A minibinder against a DUF1488 domain-containing protein

The starting design was a 94-residue minibinder that lay along an exposed strand of its target, a DUF1488 domain-containing protein from Pseudomonadota. All structures and binding outcomes here were computed, and none was measured.

Target sequence: MTPSIPHQVGHYIVTPFTGPADCGRFAASVSVRRGKHDRVFRFVPVFRSAAEATRYALGQARQLVAQNQLG

Starting binder sequence: SELREMKERARKTLKELLKKNPKLKEKAKEFRKEVIEKNPENFSKKKPPQPVYIPEGPGVSPEEQLRIFVKNLSRVFSSPKEFEKFIEKVLKEQ

The predicted pose of the binder on its target:
């Protein structure tokens, strides 16, 4: 998995990752970190390029953070 | 279609999780039932599809991976019947 640039999203540091998948496609994952805790999510869809996978992972992580914000 | 491809990849993912931990086959049945009973809103057609994902990283048990995956996977189905059928087909293939 190849990490991309970390992004500050609220209190979390969000780092998309990409890597090879079947048939020349790219898998997308994201690390969502706050302090010592790191949550990693591997997304099921695959993409034709690393850039597309990165955009997907970042977008989904931003939504996950927004939905988990308390108050 | 993108939904069809995503479902096919989800089927492969479920098969991999169960092959790695065959004892979780019965847990998959439990989690399927749990989602239908406790999260019927997941079968609503009125909102955009949600992502399907597997939690990973330190401290994530295979059982917890499966529970979370089954729950978020259910969101891509328009009825509990379709969801049940999807899970059952994978279980029979294991």
């Amino acid at each position: 998995m190849t990490p991309s640039i970390p992004h500050q999203v609220g209190h979390y540091i969000v780092t998309p990752f990409t890597g090879p998948a079947d048939c020349g496609r790219f898998a997308a994952s994201v690390s969502v970190r706050r302090g010592k805790h790191d949550r990693v999510f591997r997304f099921v869809p695959v993409f034709r390029s690393a850039a597309e996978a990165t955009r997907y992972a970042l977008g989904q992580a931003r939504q996950l953070v927004a939905q988990n914000q308390l108050g | 279609s993108e939904l069809r491809e995503m479902k096919e990849r989800a089927r492969k993912t479920l098969k991999e999780l169960l092959k790695k931990n065959p004892k979780l086959k019965e847990k998959a049945k439990e989690f399927r039932k749990e989602v239908i009973e406790k999260n019927p809103e997941n079968f609503s057609k009125k909102k955009p599809p949600q992502p399907v994902y597997i939690p990973e990283g330190p401290g994530v048990s295979p059982e917890e991976q499966l529970r979370i995956f089954v729950k978020n996977l259910s969101r891509v189905f328009s009825s509990p019947k379709e969801f049940e059928k999807f899970i059952e087909k994978v279980l029979k293939e294991q």

Binder residues V52, I54 and E56 formed backbone hydrogen bonds with target V44, R42 and V40, pairing the chains like strands in a sheet. Binder P51 rested against target F43 and Q60, and Y53 against target F41 and F43. From the binder's first helix, M6 touched target V44 and R9 formed a salt bridge with target D22.

The first design changed the binder's A to G at position 10, P to E at 55 and E to A at 56. Its predicted grip on the target was tighter than before, and it became the running best. In the strand, P55 had only grazed target V40, whereas E55 lay against target F41 and formed a salt bridge with R39, plausibly explaining the gain. A56 kept its backbone bond but gave up the salt bridge to target R42. Helix position 10 still just brushed target V44.

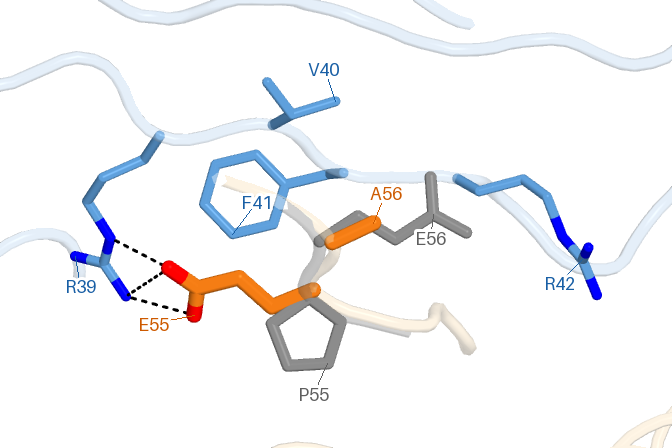
E to A at 56 and P to E at 55 beside target R39 to R42, with old side chains gray, new ones orange and target residues blue. The close-ups each come from a single predicted structure, whose polar contacts are dashed; the text follows the consensus of the predictions, so the two can differ.

The next design combined R to D at position 9, V to T at 52, Y to N at 53 and I to K at 54. Set against the running best, it was predicted to be a far weaker binder. No reliable pose emerged. Aspartate in place of the arginine that had paired with target D22 might have repelled it, and asparagine could hardly cover the target's phenylalanines as Y53 had.

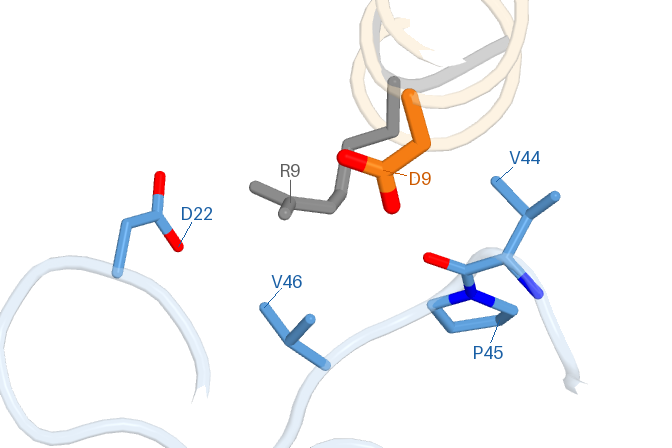
R to D at 9, overlaid on the earlier pose, near target D22 and V44 to V46.

Changing E to D at position 5, Q to L at 50, I to V at 54 and E to R at 55 greatly weakened predicted binding. The binder could not be placed with confidence. E5 and E55 had formed salt bridges with target R25 and R39, so a shorter reach at 5 and a reversed charge at 55 were possible causes.

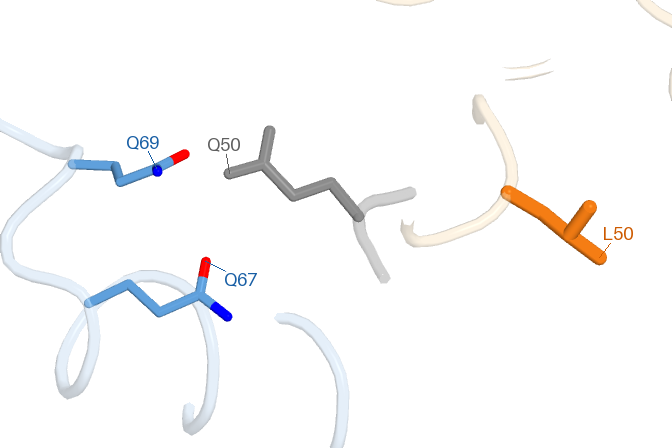
Q to L at 50, overlaid on the earlier pose, near target Q67 and Q69.

With R to F at position 9, T to L at 13, Y to N at 53 and I to Q at 54, the modelled grip was far looser. The pose was too uncertain to read. Both helix substitutions brought hydrophobic bulk near target V44, while the strand again lost the ring that had met target F41 and F43.

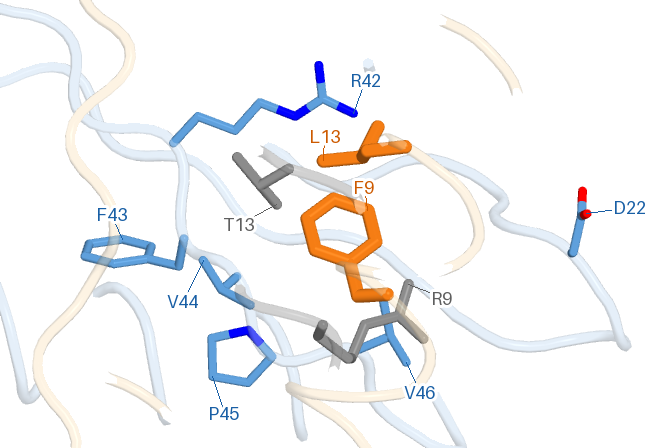
R to F at 9 and T to L at 13 near target D22 and R42 to V46.

A design with R to N at position 9, E to D at 55 and G to Q at 57 was a much weaker predicted binder than the running best. N9 lost the salt bridge to target D22 and only skimmed V44 to V46. D55 kept the bridge to target R39 but no longer reached F41. Q57, in the following loop, added hydrogen bonds to target D38 and R39, which apparently did not compensate.

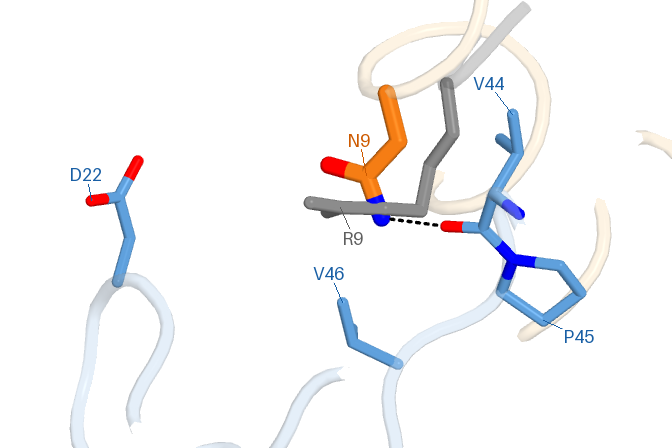
R to N at 9 near target D22 and V44 to V46.

Substituting E to W at position 5, V to I at 52, Y to W at 53 and I to T at 54 sharply weakened computed binding. The backbone pairing survived, and W53 reached target L64 as well as the phenylalanines. However, W5 lost the salt bridge to target R25, binder R9 parted from target D22, and binder P51 left target F43. The larger side chains may have unsettled their neighbors.

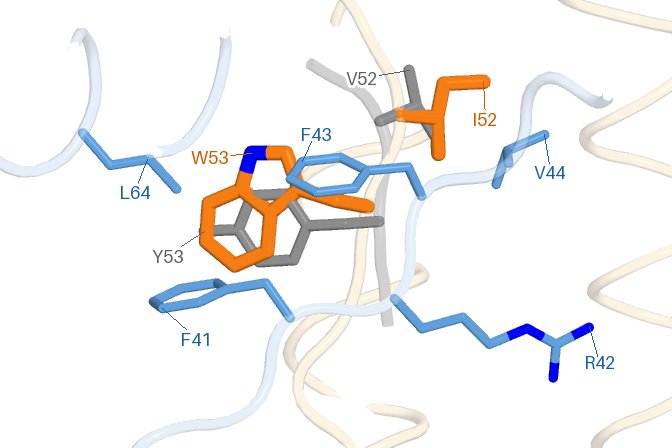
Y to W at 53 and V to I at 52 beside target F41 to V44 and L64.

After R to Q at position 9, V to L at 52 and G to L at 57, the predicted grip was much looser. Q9 traded the salt bridge with target D22 for contact with V44, L52 kept the contacts of valine, and L57 leaned on target V40. Binder M6 lost touch with target V44 and P45, suggesting that the helix had shifted.

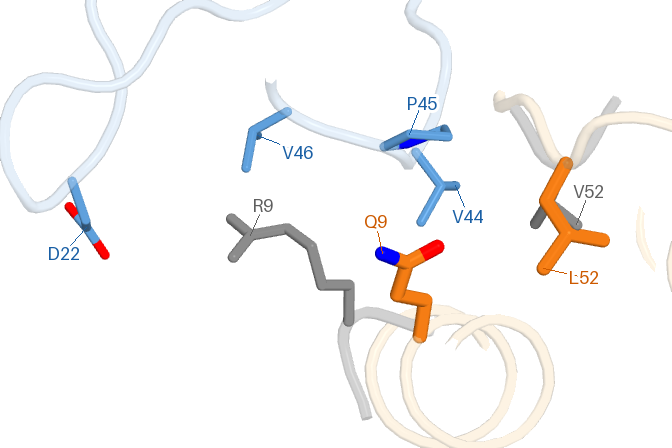
V to L at 52 and R to Q at 9 near target D22 and V44 to V46.

The design pairing R to Q at position 9 with Q to G at 50 was predicted to bind about as well as the running best, which stayed in place. Q9 lay against target V44 and V46, and G50 lost a faint contact with target Q67. Binder T13 and I54 settled against target V44 and R42, respectively. The salt bridge from position 9 thus seemed dispensable, pointing to the leucines as the likelier cause of the preceding loss.

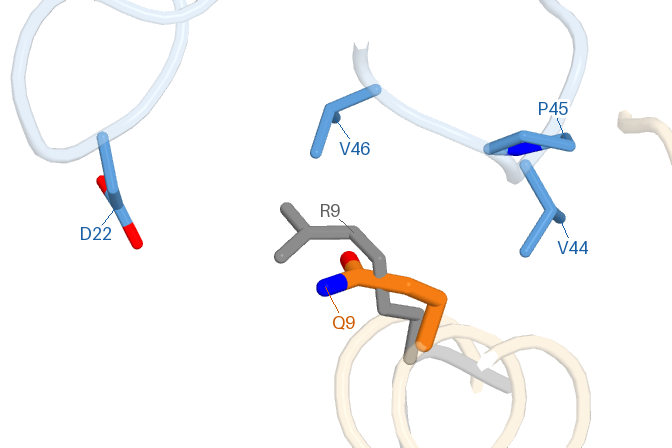
R to Q at 9 near target D22 and V44 to V46.

Replacing P with I at position 51 and F with V at 69 greatly weakened modelled binding. No dependable pose was found. P51 had fitted against target F43 and Q60, and its ring may have stiffened the loop leading into the strand. Binder F69, in the third helix, had only brushed target V44 but might have supported the fold.

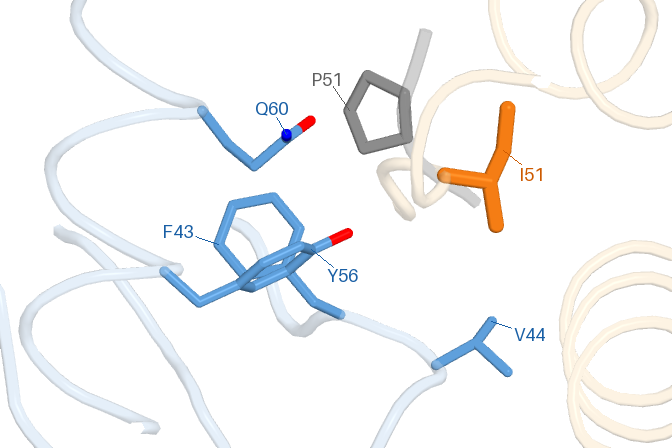
P to I at 51 near target F43, V44, Y56 and Q60.

With R to P at position 9, E to V at 16, E to R at 55 and P to L at 58, the expected grip was far looser. The binder's placement was uncertain. Proline tends to disrupt helices, V16 could not keep the salt bridge from E16 to target R42, and arginine at 55 would again have faced target R39.

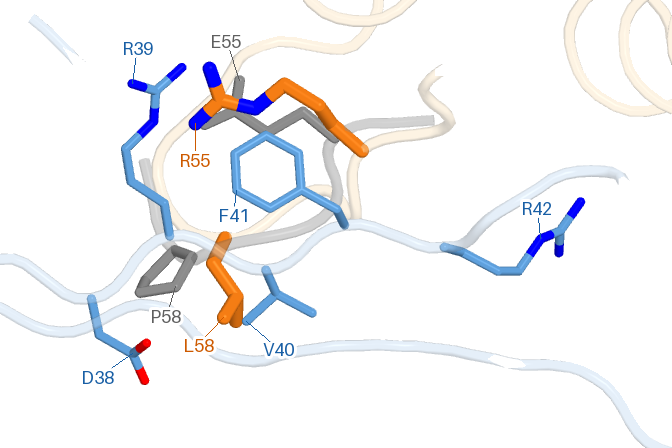
E to R at 55 and P to L at 58, overlaid on the earlier pose, beside target D38 to R42.

Another design carried P to M at position 51, V to L at 52, Y to Q at 53 and I to L at 54. Against the running best, it was a far weaker predicted binder. It had no trustworthy pose. The segment that had covered target F41 to V44 lost its proline, its aromatic ring and its strand-favoring, beta-branched residues at once, so the causes could not be separated.

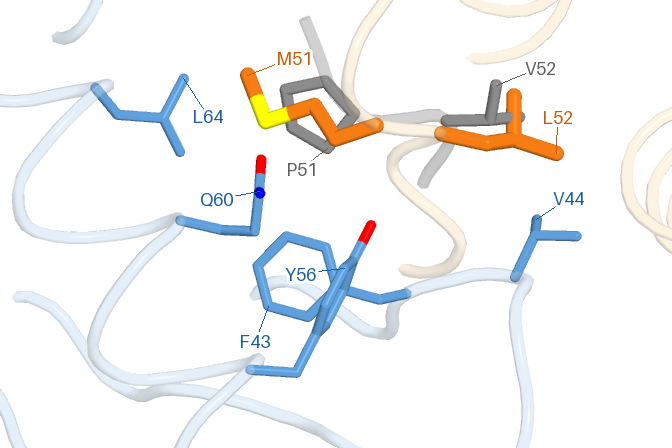
P to M at 51 and V to L at 52, overlaid on the earlier pose, near target F43, V44, Y56, Q60 and L64.

Together, R to L at position 9, T to E at 13, P to L at 49 and V to Q at 52 sharply weakened predicted binding. The pose was again unresolved. Positions 13 and 52 had both bordered target V44, and longer polar side chains may have suited that hydrophobic spot poorly.

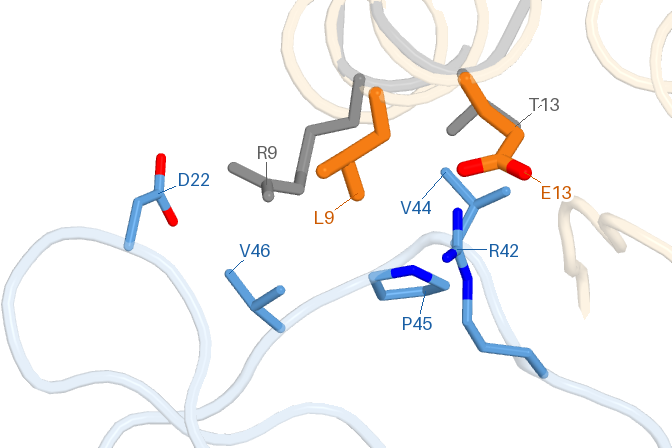
R to L at 9 and T to E at 13, overlaid on the earlier pose, near target D22, R42 and V44 to V46.

A design with R to Q at position 9, G to A at 10, N to H at 21 and A to E at 56 had a tighter predicted grip and became the running best. Q9 again met target V44 and V46, while H21 made no lasting contact. E56 restored the salt bridge to target R42, now alongside E55, and alanine probably steadied the helix better than glycine. Either reversion could have contributed.

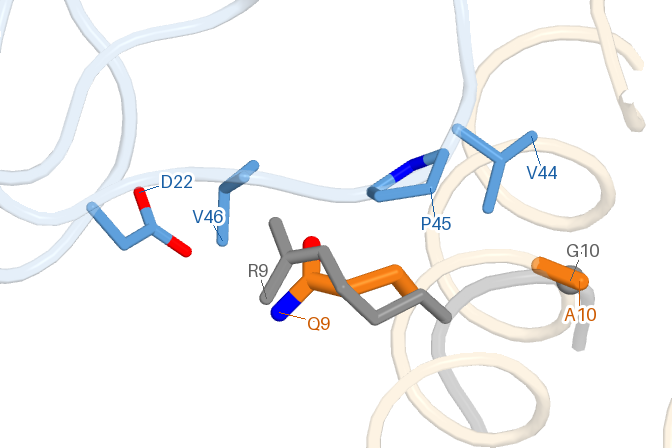
R to Q at 9 and G to A at 10 near target D22 and V44 to V46.

The variant with A to H at position 10 and F to I at 69 was computed to be a much weaker binder than the running best. Both positions lost their light contact with target V44, and binder M6 also came away from it. A bulkier residue at 10, or a missing ring at 69, may have altered how the helices sat.

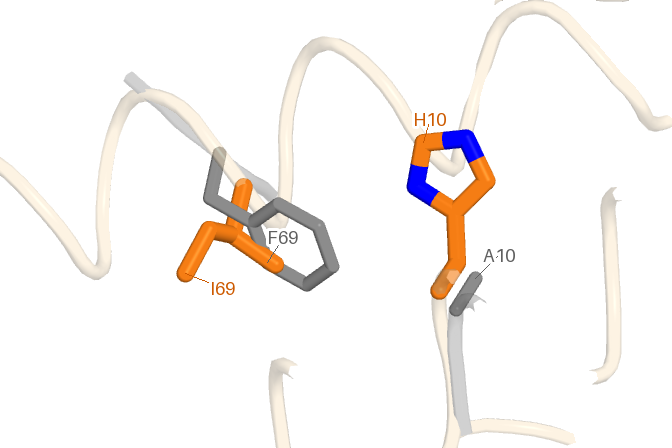
A to H at 10 and F to I at 69, with the earlier binder overlaid on the new pose.

Changing P to R at position 48 and E to L at 55 strengthened predicted binding, and both were carried forward. Loop position 48 had no persistent target contact before or after. L55 gave up the salt bridge but nestled against target R39 and F41, plausibly using the nonpolar stem of the arginine. Binder V60 and the backbone of P58 also engaged target R39, and binder F69 closed on target V44.

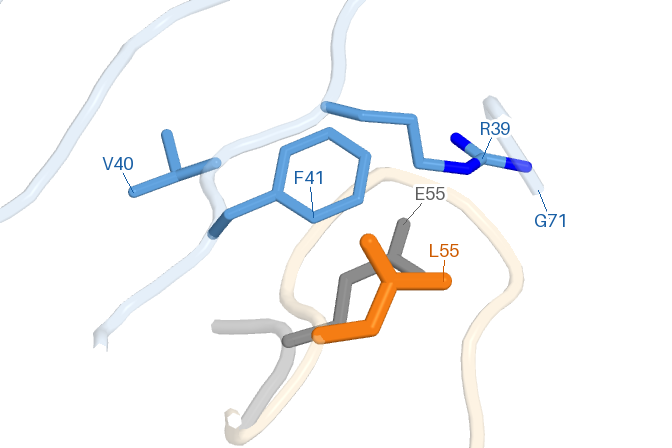
E to L at 55 beside target R39 to F41 and G71.

With Q to E at position 50, I to V at 54, L to P at 55 and S to D at 79, the modelled grip was looser than that of the running best. Position 50 moved its hydrogen bond from target Q67 to Q69, V54 kept the contacts of isoleucine, and D79 stayed clear of the target. P55 merely grazed target V40, and binder P58 and V60 let go of target R39. Those losses probably outweighed a regained salt bridge from binder E16 to target R42.

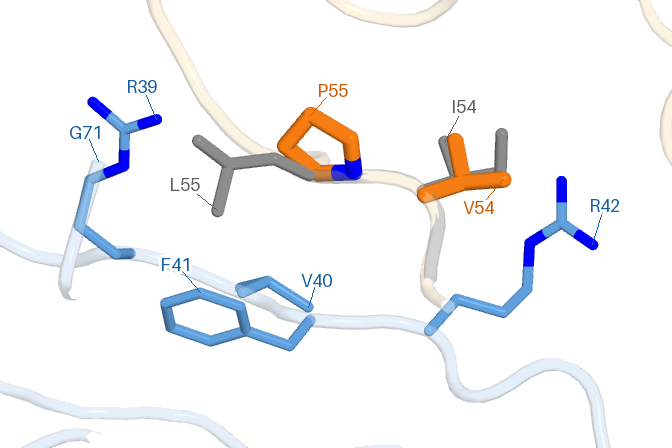
I to V at 54 and L to P at 55 beside target R39 to R42 and G71.

The best design overall was therefore the one that introduced R48 and L55, and it also differed from the start by Q9 and H21. It had a confidently modelled interface and was predicted to bind far better than the starting design.

Final binder sequence: SELREMKEQARKTLKELLKKHPKLKEKAKEFRKEVIEKNPENFSKKKRPQPVYILEGPGVSPEEQLRIFVKNLSRVFSSPKEFEKFIEKVLKEQ

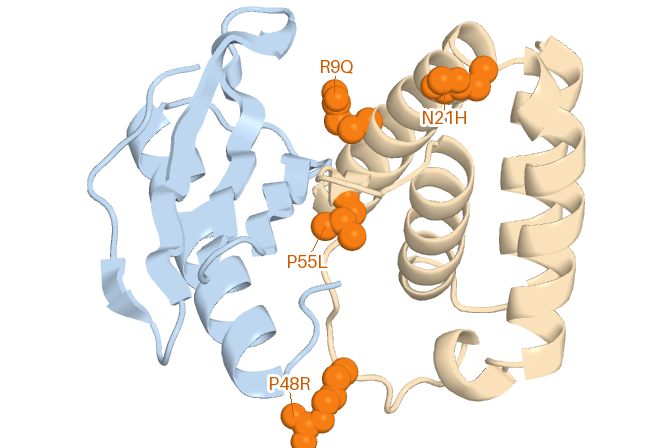
The final complex, with the target pale blue, the binder pale orange and side chains that differ from the start as orange spheres.

The predictions favored a binder that paired its backbone with target V40, R42 and V44 through positions 56, 54 and 52. They favored P51 and Y53 against target F43, valine at 52, isoleucine at 54, and glutamate at 56 to meet target R42. Position 55 did best with a side chain reaching both target R39 and F41, as glutamate and especially leucine did. Binder M6, Q9, T13 and F69 gathered around target V44, with a small residue at 10, while binder K12 paired with target D22.

Although no substitution was tested alone, the predictions argued against arginine, aspartate or proline at 55, replacing G57 or F69, and extensive changes to positions 51 to 54.